# Shaping a nanobody against a SANT domain-containing protein

The target is a SANT domain-containing protein from Pentapetalae, or possibly one domain of it.

Target sequence: MGSSWTPRQNKIFEEALAIYDRETPDRWQNIARVVGKPVEEIKRHYEILKEDIKRIERGQVPFPYTDSS

Starting nanobody, numbered sequentially along the chain: QVQLQESGGGLVQPGGSLRLSCAASGFIVKGAAMSWVRQAPGEGREWVSGILPGGGSTDYADSVKGRFTIARDNVKNTLYLLMDSLKSDDTAVYYCAKLNRGDGYESGRPSFSWGQGTQVTVSS

Predicted starting complex, target first:
Amino acid sequence: MGSSWTPRQNKIFEEALAIYDRETPDRWQNIARVVGKPVEEIKRHYEILKEDIKRIERGQVPFPYTDSS
Amino acid sequence: QVQLQESGGGLVQPGGSLRLSCAASGFIVKGAAMSWVRQAPGEGREWVSGILPGGGSTDYADSVKGRFTIARDNVKNTLYLLMDSLKSDDTAVYYCAKLNRGDGYESGRPSFSWGQGTQVTVSS
Repeated sequence: MGSSWTPRQNKIFEEALAIYDRETPDRWQNIARVVGKPVEEIKRHYEILKEDIKRIERGQVPFPYTDSS
Repeated sequence: QVQLQESGGGLVQPGGSLRLSCAASGFIVKGAAMSWVRQAPGEGREWVSGILPGGGSTDYADSVKGRFTIARDNVKNTLYLLMDSLKSDDTAVYYCAKLNRGDGYESGRPSFSWGQGTQVTVSS
């Protein structure tokens, strides 16, 4: 299911989010076209992004430079 | 290659203000999900603030809400943390973080790029 994104697709996704930066009715359609994924998969990818950023809050990701403080 | 460089830390009195900067390369800050995280001596990491891509929303830990502001400068490709009304409890090393995606793993296993940190010390 649409969790199989390549590094290139994720880079294009980030670039598209920078361009299509407003909550307009066609935002997700424009991003979907550029990335090459269905609209519902784009929306889901964005929701996962929101949850992923909050994982820092819960300490669920490695902290690569400071294990010693 | 994603690189992040924090600066702007220093020694400040209680009630004072600082602006932290996170200069970024290898990606467009406006299109990324980014956070500020801090770590005080002898303590675990504490998420401080986050910003979503585009005109995306900002969020803050309750401990800093109303005092800190996260912002971007898209021309300089830089993330900021504006800190007002600083308290001794805000003393920590502050790191910026960029969410990475597409690192070969498909499941909900995010990775992050981190800067080296900048020290903020609030002391009278």

Every structure and binding outcome described here comes from computational prediction, not from measurement.

## The CDR loops and the target's helices

Q: Asp59, in the binder's CDR2, has no lasting contact with the target. What does Asp59→Thr do?

A: Predicted binding is improved, and this candidate becomes the best design so far. Thr59 rests against the target's Glu57 and hydrogen-bonds to it. A neutral hydroxyl probably suits this acidic neighbour better than another negative charge does.

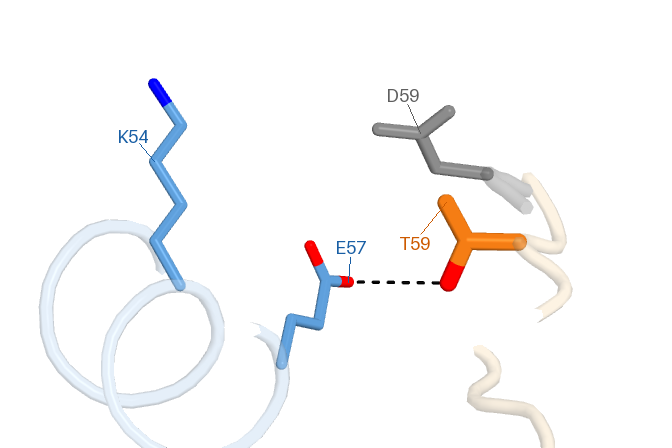
Asp59→Thr, with the old side chain in gray, the new one in orange, and the target's Lys54 and Glu57 in blue. Here and below, any dashes link polar atoms that lie close in one sampled model; the text goes by what most predictions agree on, which may be fewer bonds.

Q: In CDR1, Ile28 lies against the target's Glu15. How does Ile28→Thr fare?

A: It ranks worse, so Ile28 stays. Thr28 only grazes the target's Ala18, which suggests that the smaller, more polar side chain cannot replace the packing of isoleucine.

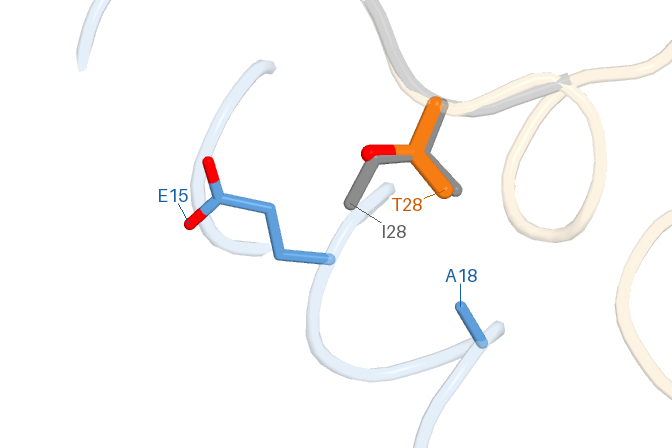
Ile28→Thr beside the target's Glu15 and Ala18.

Q: Gly104 in CDR3 just brushes the target's Trp5. What follows from Gly104→Phe?

A: Predicted binding is essentially unchanged, and the substitution is not kept. The ring skims the target's Asp52, while the binder's Leu52 gains packing with the target's Ile53. The phenylalanine may bury too little surface to matter.

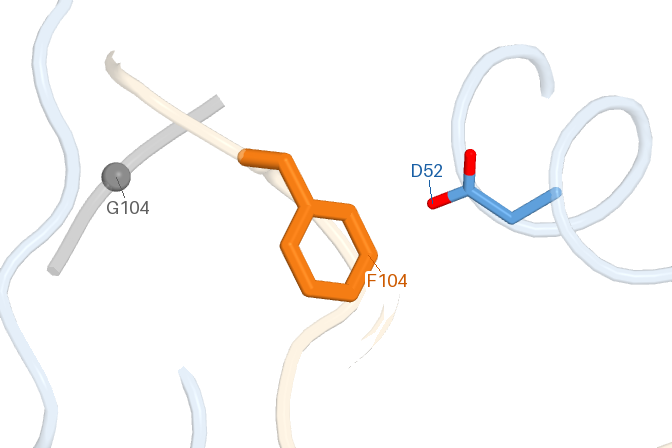
Gly104→Phe near the target's Asp52, with the old binder laid onto the new pose.

Q: Gly31 in CDR1 lightly touches the target's Glu14, Leu17 and Ala18. What happens with Gly31→Ile?

A: The modelled interface deteriorates, and glycine stays. Ile31 meets the target's Glu15, and the binder shifts. Its Ser35, Val37 and Trp47 gain contacts, but Gly26 and Lys30 lose hydrogen bonds to the target's Lys11 and Ala18, and Ile28 leaves Glu15. A branched side chain probably does not fit here without displacing CDR1.

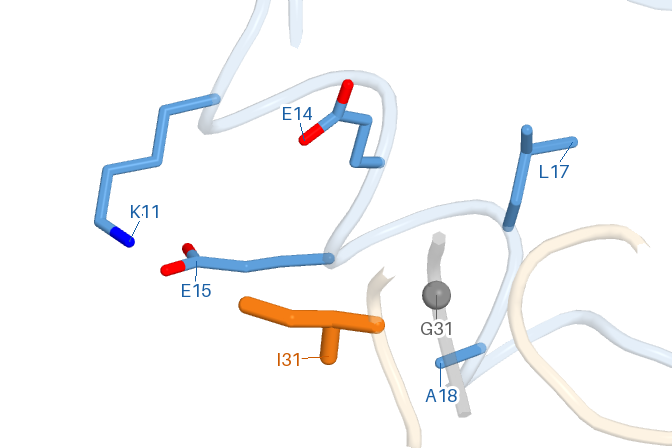
Gly31→Ile among the target's Lys11, Glu14, Glu15, Leu17 and Ala18.

## Along CDR3 and CDR2

Q: Arg101 in CDR3 lies against the target's Asn10 and Leu49 and forms a salt bridge with its Asp52. What is the effect of Arg101→Tyr?

A: The candidate ranks about the same, so arginine remains. Tyr101 packs against the target's Asn10, Phe13, Glu14 and Leu49, and its backbone hydrogen-bonds to Asn10. The salt bridge goes, as does the hydrogen bond from the binder's Lys30 to the target's Ala18. Gains and losses plausibly cancel.

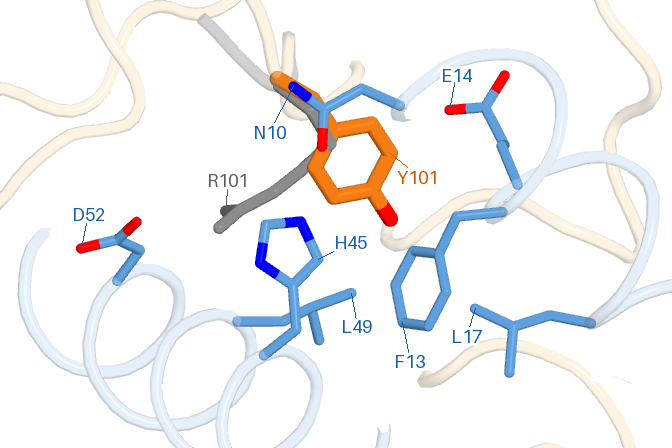
Arg101→Tyr with target residues including Asn10, Phe13, Glu14, Leu49 and Asp52.

Q: Asp103 in CDR3 makes glancing contact with the target's Trp5. How does Asp103→Tyr compare?

A: It is neither a better nor a poorer predicted binder, and is set aside. Tyr103 finds no steady partner on the target, so its ring seems to add nothing.

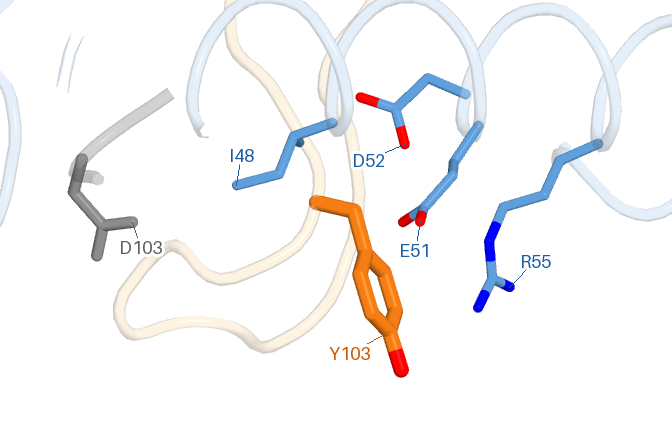
Asp103→Tyr near the target's Ile48, Glu51, Asp52 and Arg55, with the old binder overlaid on the new pose.

Q: Leu52 in CDR2 sits loosely beside the target's Tyr46, Leu49, Lys50 and Ile53. What comes of Leu52→Tyr?

A: This candidate is expected to be a stronger binder, and Tyr52 joins Thr59 in the best design so far. The tyrosine settles against the target's Ile53, although the binder's Leu99 loses its contact with that residue. The broad ring probably reaches hydrophobic surface that leucine covers poorly.

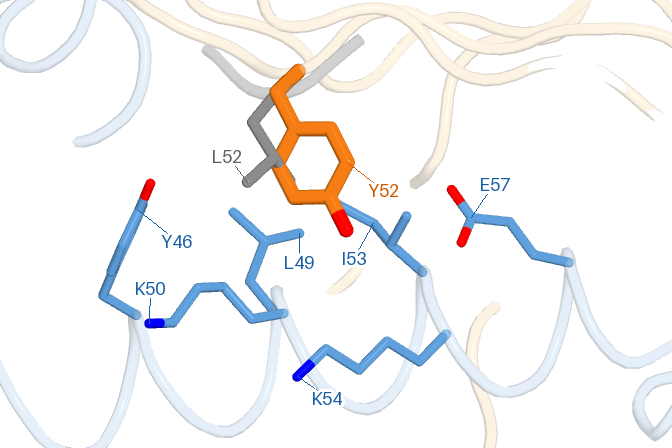
Leu52→Tyr facing the target's Tyr46, Leu49, Lys50, Ile53, Lys54 and Glu57.

Q: Gly102 in CDR3 grazes the target's Trp5 and Asn10. Where does Gly102→Tyr rank?

A: It ranks roughly level with the best design so far and is not adopted. Tyr102 lies across the target's Trp5, Thr6, Pro7 and Asn10. The binder's Arg101 gains contact with the target's His45, while its Pro110 leaves the target's Val61. Packing near a possibly flexible chain end may be worth little.

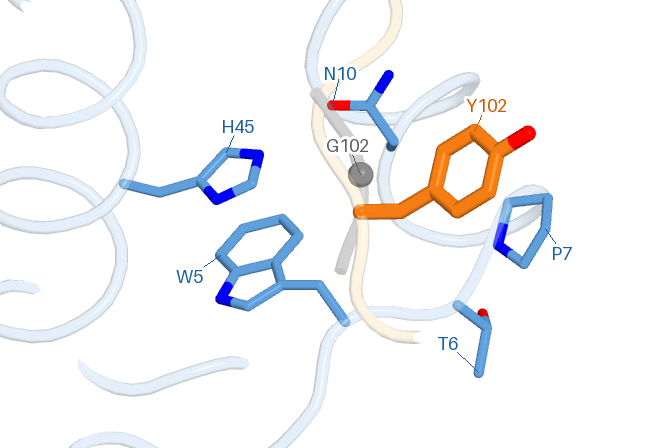
Gly102→Tyr with the target's Trp5, Thr6, Pro7, Asn10 and His45.

Q: Gly54 in CDR2 is in faint contact with the target's Leu17 and Asp21. What does Gly54→Arg bring?

A: Predicted binding is reduced, so glycine stays. Arg54 does form a salt bridge with the target's Glu23, and the binder's Arg101 gains packing with the target's Asn10. These gains do not explain the result, but the loop may need glycine's small size or backbone freedom.

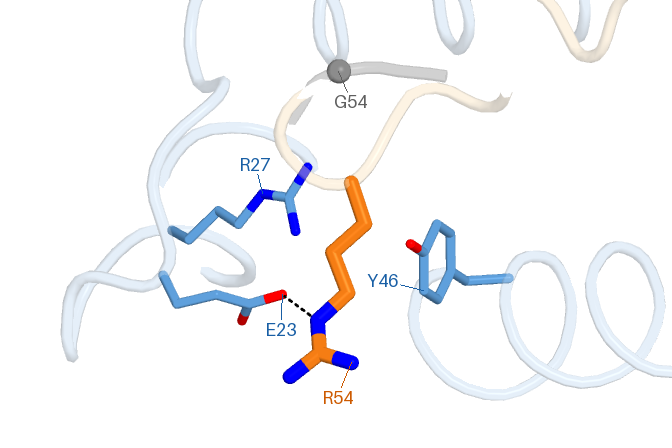
Gly54→Arg near the target's Glu23, Arg27 and Tyr46, with the old binder laid onto the new pose.

Q: Tyr105 in CDR3 has no settled contact with the target. What about Tyr105→His?

A: The modelled interface holds steady, and tyrosine is retained. His105 finds no lasting partner either, which is probably why the exchange matters so little.

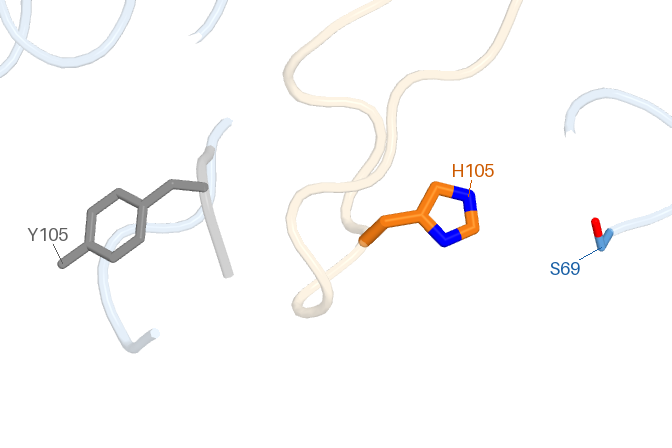
Tyr105→His and the target's Ser69, with the old binder overlaid on the new pose.

## Opposite the target's Leu49 and Glu14

Q: Leu99 in CDR3 rests on the target's Leu49. How does the interface respond to Leu99→Ala?

A: The result is a poorer predicted binder, and Leu99 stays. Ala99 touches the target's Asp52 in a shifted pose. The binder's Ala33, Val37 and Pro53 find new contacts, but Val37 and Trp47 leave the target's Phe63, and Thr59 loses its packing with the target's Glu57. Leucine's bulk seems to help seat the whole binder.

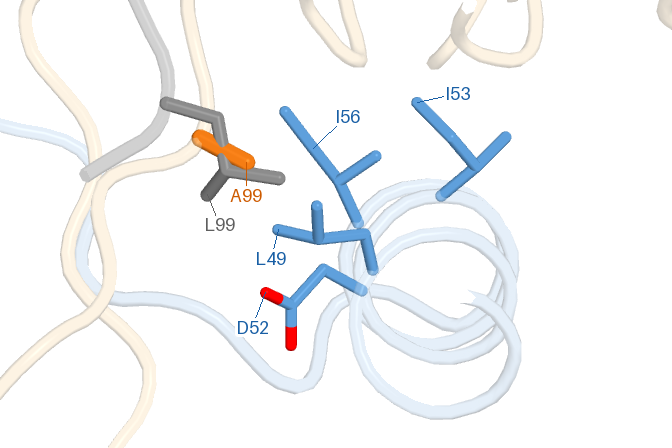
Leu99→Ala opposite the target's Leu49, Asp52, Ile53 and Ile56.

Q: The binder's Gly31 still skims the target's Glu14, Leu17 and Ala18. What does Gly31→Glu do?

A: It ranks far worse and is dropped. Glu31 presses against the target's Glu14 and Glu15, with its negative charge close to that of Glu15, and the pose shifts. Despite some new packing elsewhere, the binder's Lys98 loses its salt bridge with Glu14, and its Val37 and Trp47 come off the target's Phe63. Charge repulsion probably adds to the crowding inferred for isoleucine.

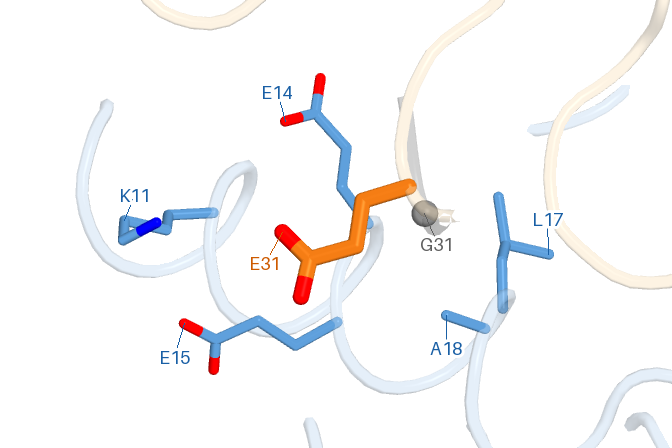
Gly31→Glu among the target's Lys11, Glu14, Glu15, Leu17 and Ala18.

## The middle of CDR3 and the CDR2 loop

Q: With Tyr52 now in the binder, Arg101 forms a salt bridge with the target's Asp52. How does Arg101→Tyr fare in this setting?

A: Predicted binding is again about unchanged, and arginine stays. Tyr101 covers the target's Asn10, Phe13, Glu14 and Leu49, and the binder's Phe27 and Ala32 also reach Glu14. The added packing appears only to repay the lost salt bridge.

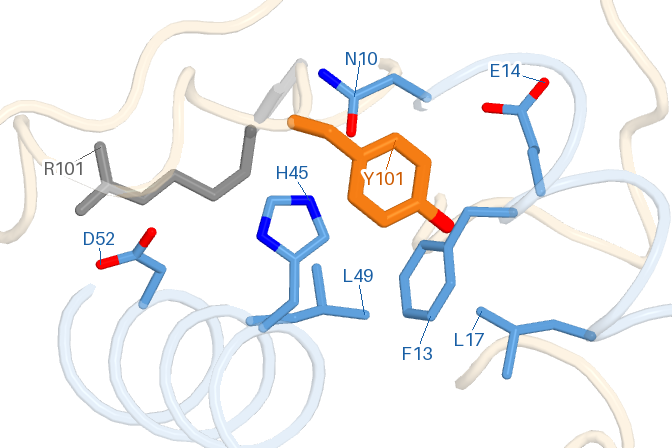
Arg101→Tyr beside target residues including Asn10, Phe13, Glu14, Leu49 and Asp52.

Q: The binder's Glu106 makes no sustained contact with the target. What follows from Glu106→Asp?

A: The candidate ranks much the same and is not kept. Asp106 also lacks a partner, so shortening the side chain while keeping its charge presumably alters little.

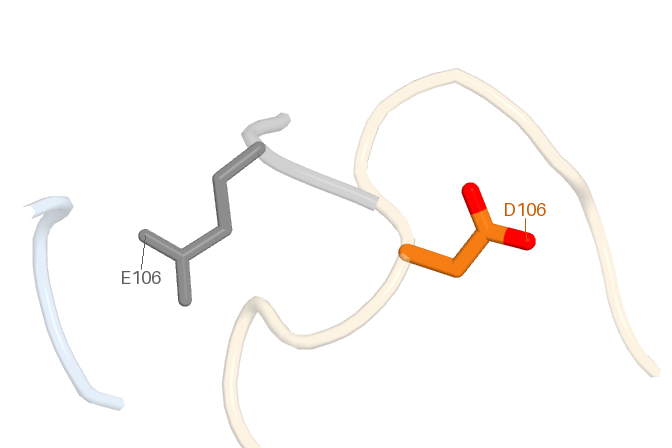
Glu106→Asp, with the old binder laid onto the new pose and no target residue close enough to draw.

Q: The binder's Tyr105 is still without a steady target contact. What is the effect of Tyr105→Val?

A: There is no clear change in predicted binding, so tyrosine remains. Like histidine, valine does not engage the target, suggesting a tolerant position in this design.

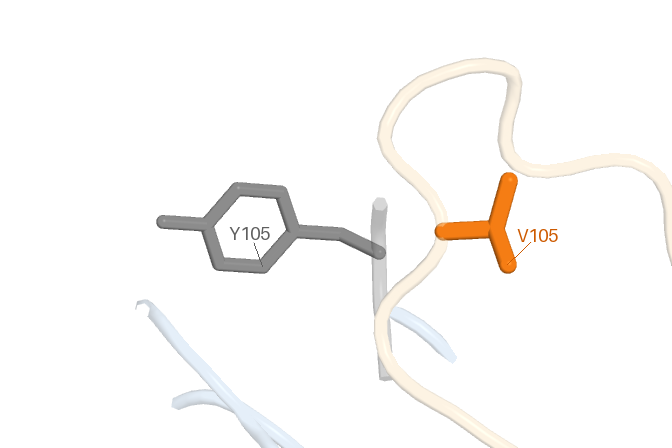
Tyr105→Val, with the old binder overlaid on the new pose and no target residue near enough to show.

Q: The binder's Asp103 brushes the target's Trp5. Where does Asp103→Leu leave the design?

A: The modelled interface is about as good as before, and aspartate stays. Leu103 reaches the target's Pro7, but as with Tyr102, side-chain packing near the target's N-terminus seems to count for little.

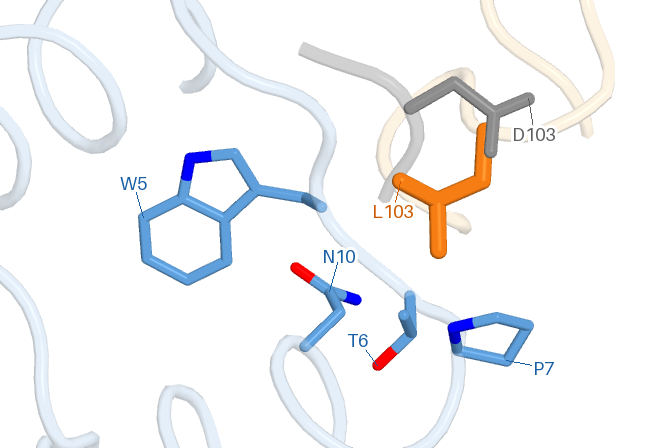
Asp103→Leu beside the target's Trp5, Thr6, Pro7 and Asn10.

Q: The binder's Arg101 pairs its charge with the target's Asp52. What happens with Arg101→Leu?

A: The modelled interface improves, making this the best design so far. Leu101 nestles against the target's Asn10, Phe13, Glu14 and Leu49, and its backbone hydrogen-bonds to Asn10. The binder's Leu99 trades the target's Leu49 for Asp52, while its Pro53 picks up Leu49 and its Tyr105 reaches the target's Ser4. Tyrosine at 101 touches the same residues without a benefit, so those contacts alone do not explain the gain. The more compact leucine may fit this partly hydrophobic patch more comfortably.

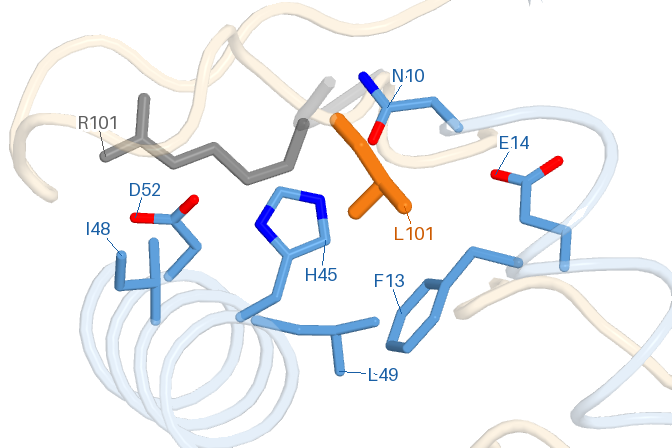
Arg101→Leu with target residues including Asn10, Phe13, Glu14, Leu49 and Asp52.

Q: In CDR2, Gly54 lightly touches the target's Leu17 and Asp21. How does Gly54→His compare?

A: It is expected to be a weaker binder and is not kept. His54 lies against the target's Asp21 and Arg27 and hydrogen-bonds to Arg27, while the binder's Leu99 regains the target's Leu49. As with arginine, the added contacts leave the decline unexplained. A side chain here may strain the loop beside the binder's Gly55, whose backbone bonds to that of Asp21.

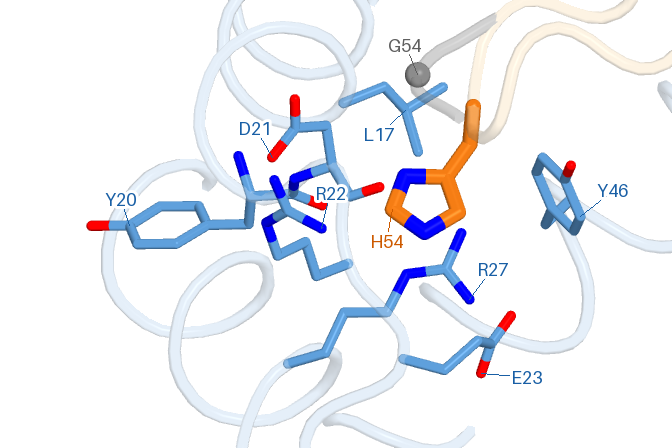
Gly54→His among target residues including Leu17, Asp21, Glu23 and Arg27.

## The whole interface

The best design overall carries Asp59→Thr, Leu52→Tyr and Arg101→Leu. It ranks far better than the starting nanobody, and its interface is predicted with confidence.

Final sequence: QVQLQESGGGLVQPGGSLRLSCAASGFIVKGAAMSWVRQAPGEGREWVSGIYPGGGSTTYADSVKGRFTIARDNVKNTLYLLMDSLKSDDTAVYYCAKLNLGDGYESGRPSFSWGQGTQVTVSS

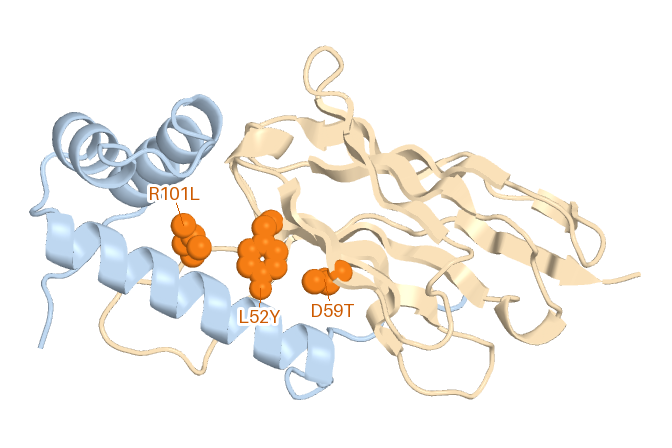
The final complex, with the target in pale blue, the binder in pale orange, and the side chains that differ from the start as orange spheres.

The predictions favor a binder that covers the target's hydrophobic surface with well-fitted side chains. That means leucine at binder position 101 against the target's Phe13 and Leu49, tyrosine at 52 against its Ile53, and leucine rather than alanine at 99. At 59, a small, neutral hydrogen-bond donor is favored over an acid opposite the target's Glu57.

Several unchanged residues also carry the modelled interface, though no substitution tests them. The binder's Val37, Trp47, Phe112 and Trp114 supply hydrophobic and aromatic packing around the target's Ile56, Val61 and Phe63. Its Lys30 and Lys98 offer positive charges to the target's Asp21 and Glu14.

The predictions also favor keeping isoleucine at binder position 28 and glycine at 31 and 54, while the substitutions tried from 102 to 106 make little difference. They argue against adding bulk at either of those glycines, even when it creates new contacts, and most strongly against placing a negative charge beside the target's Glu14 and Glu15.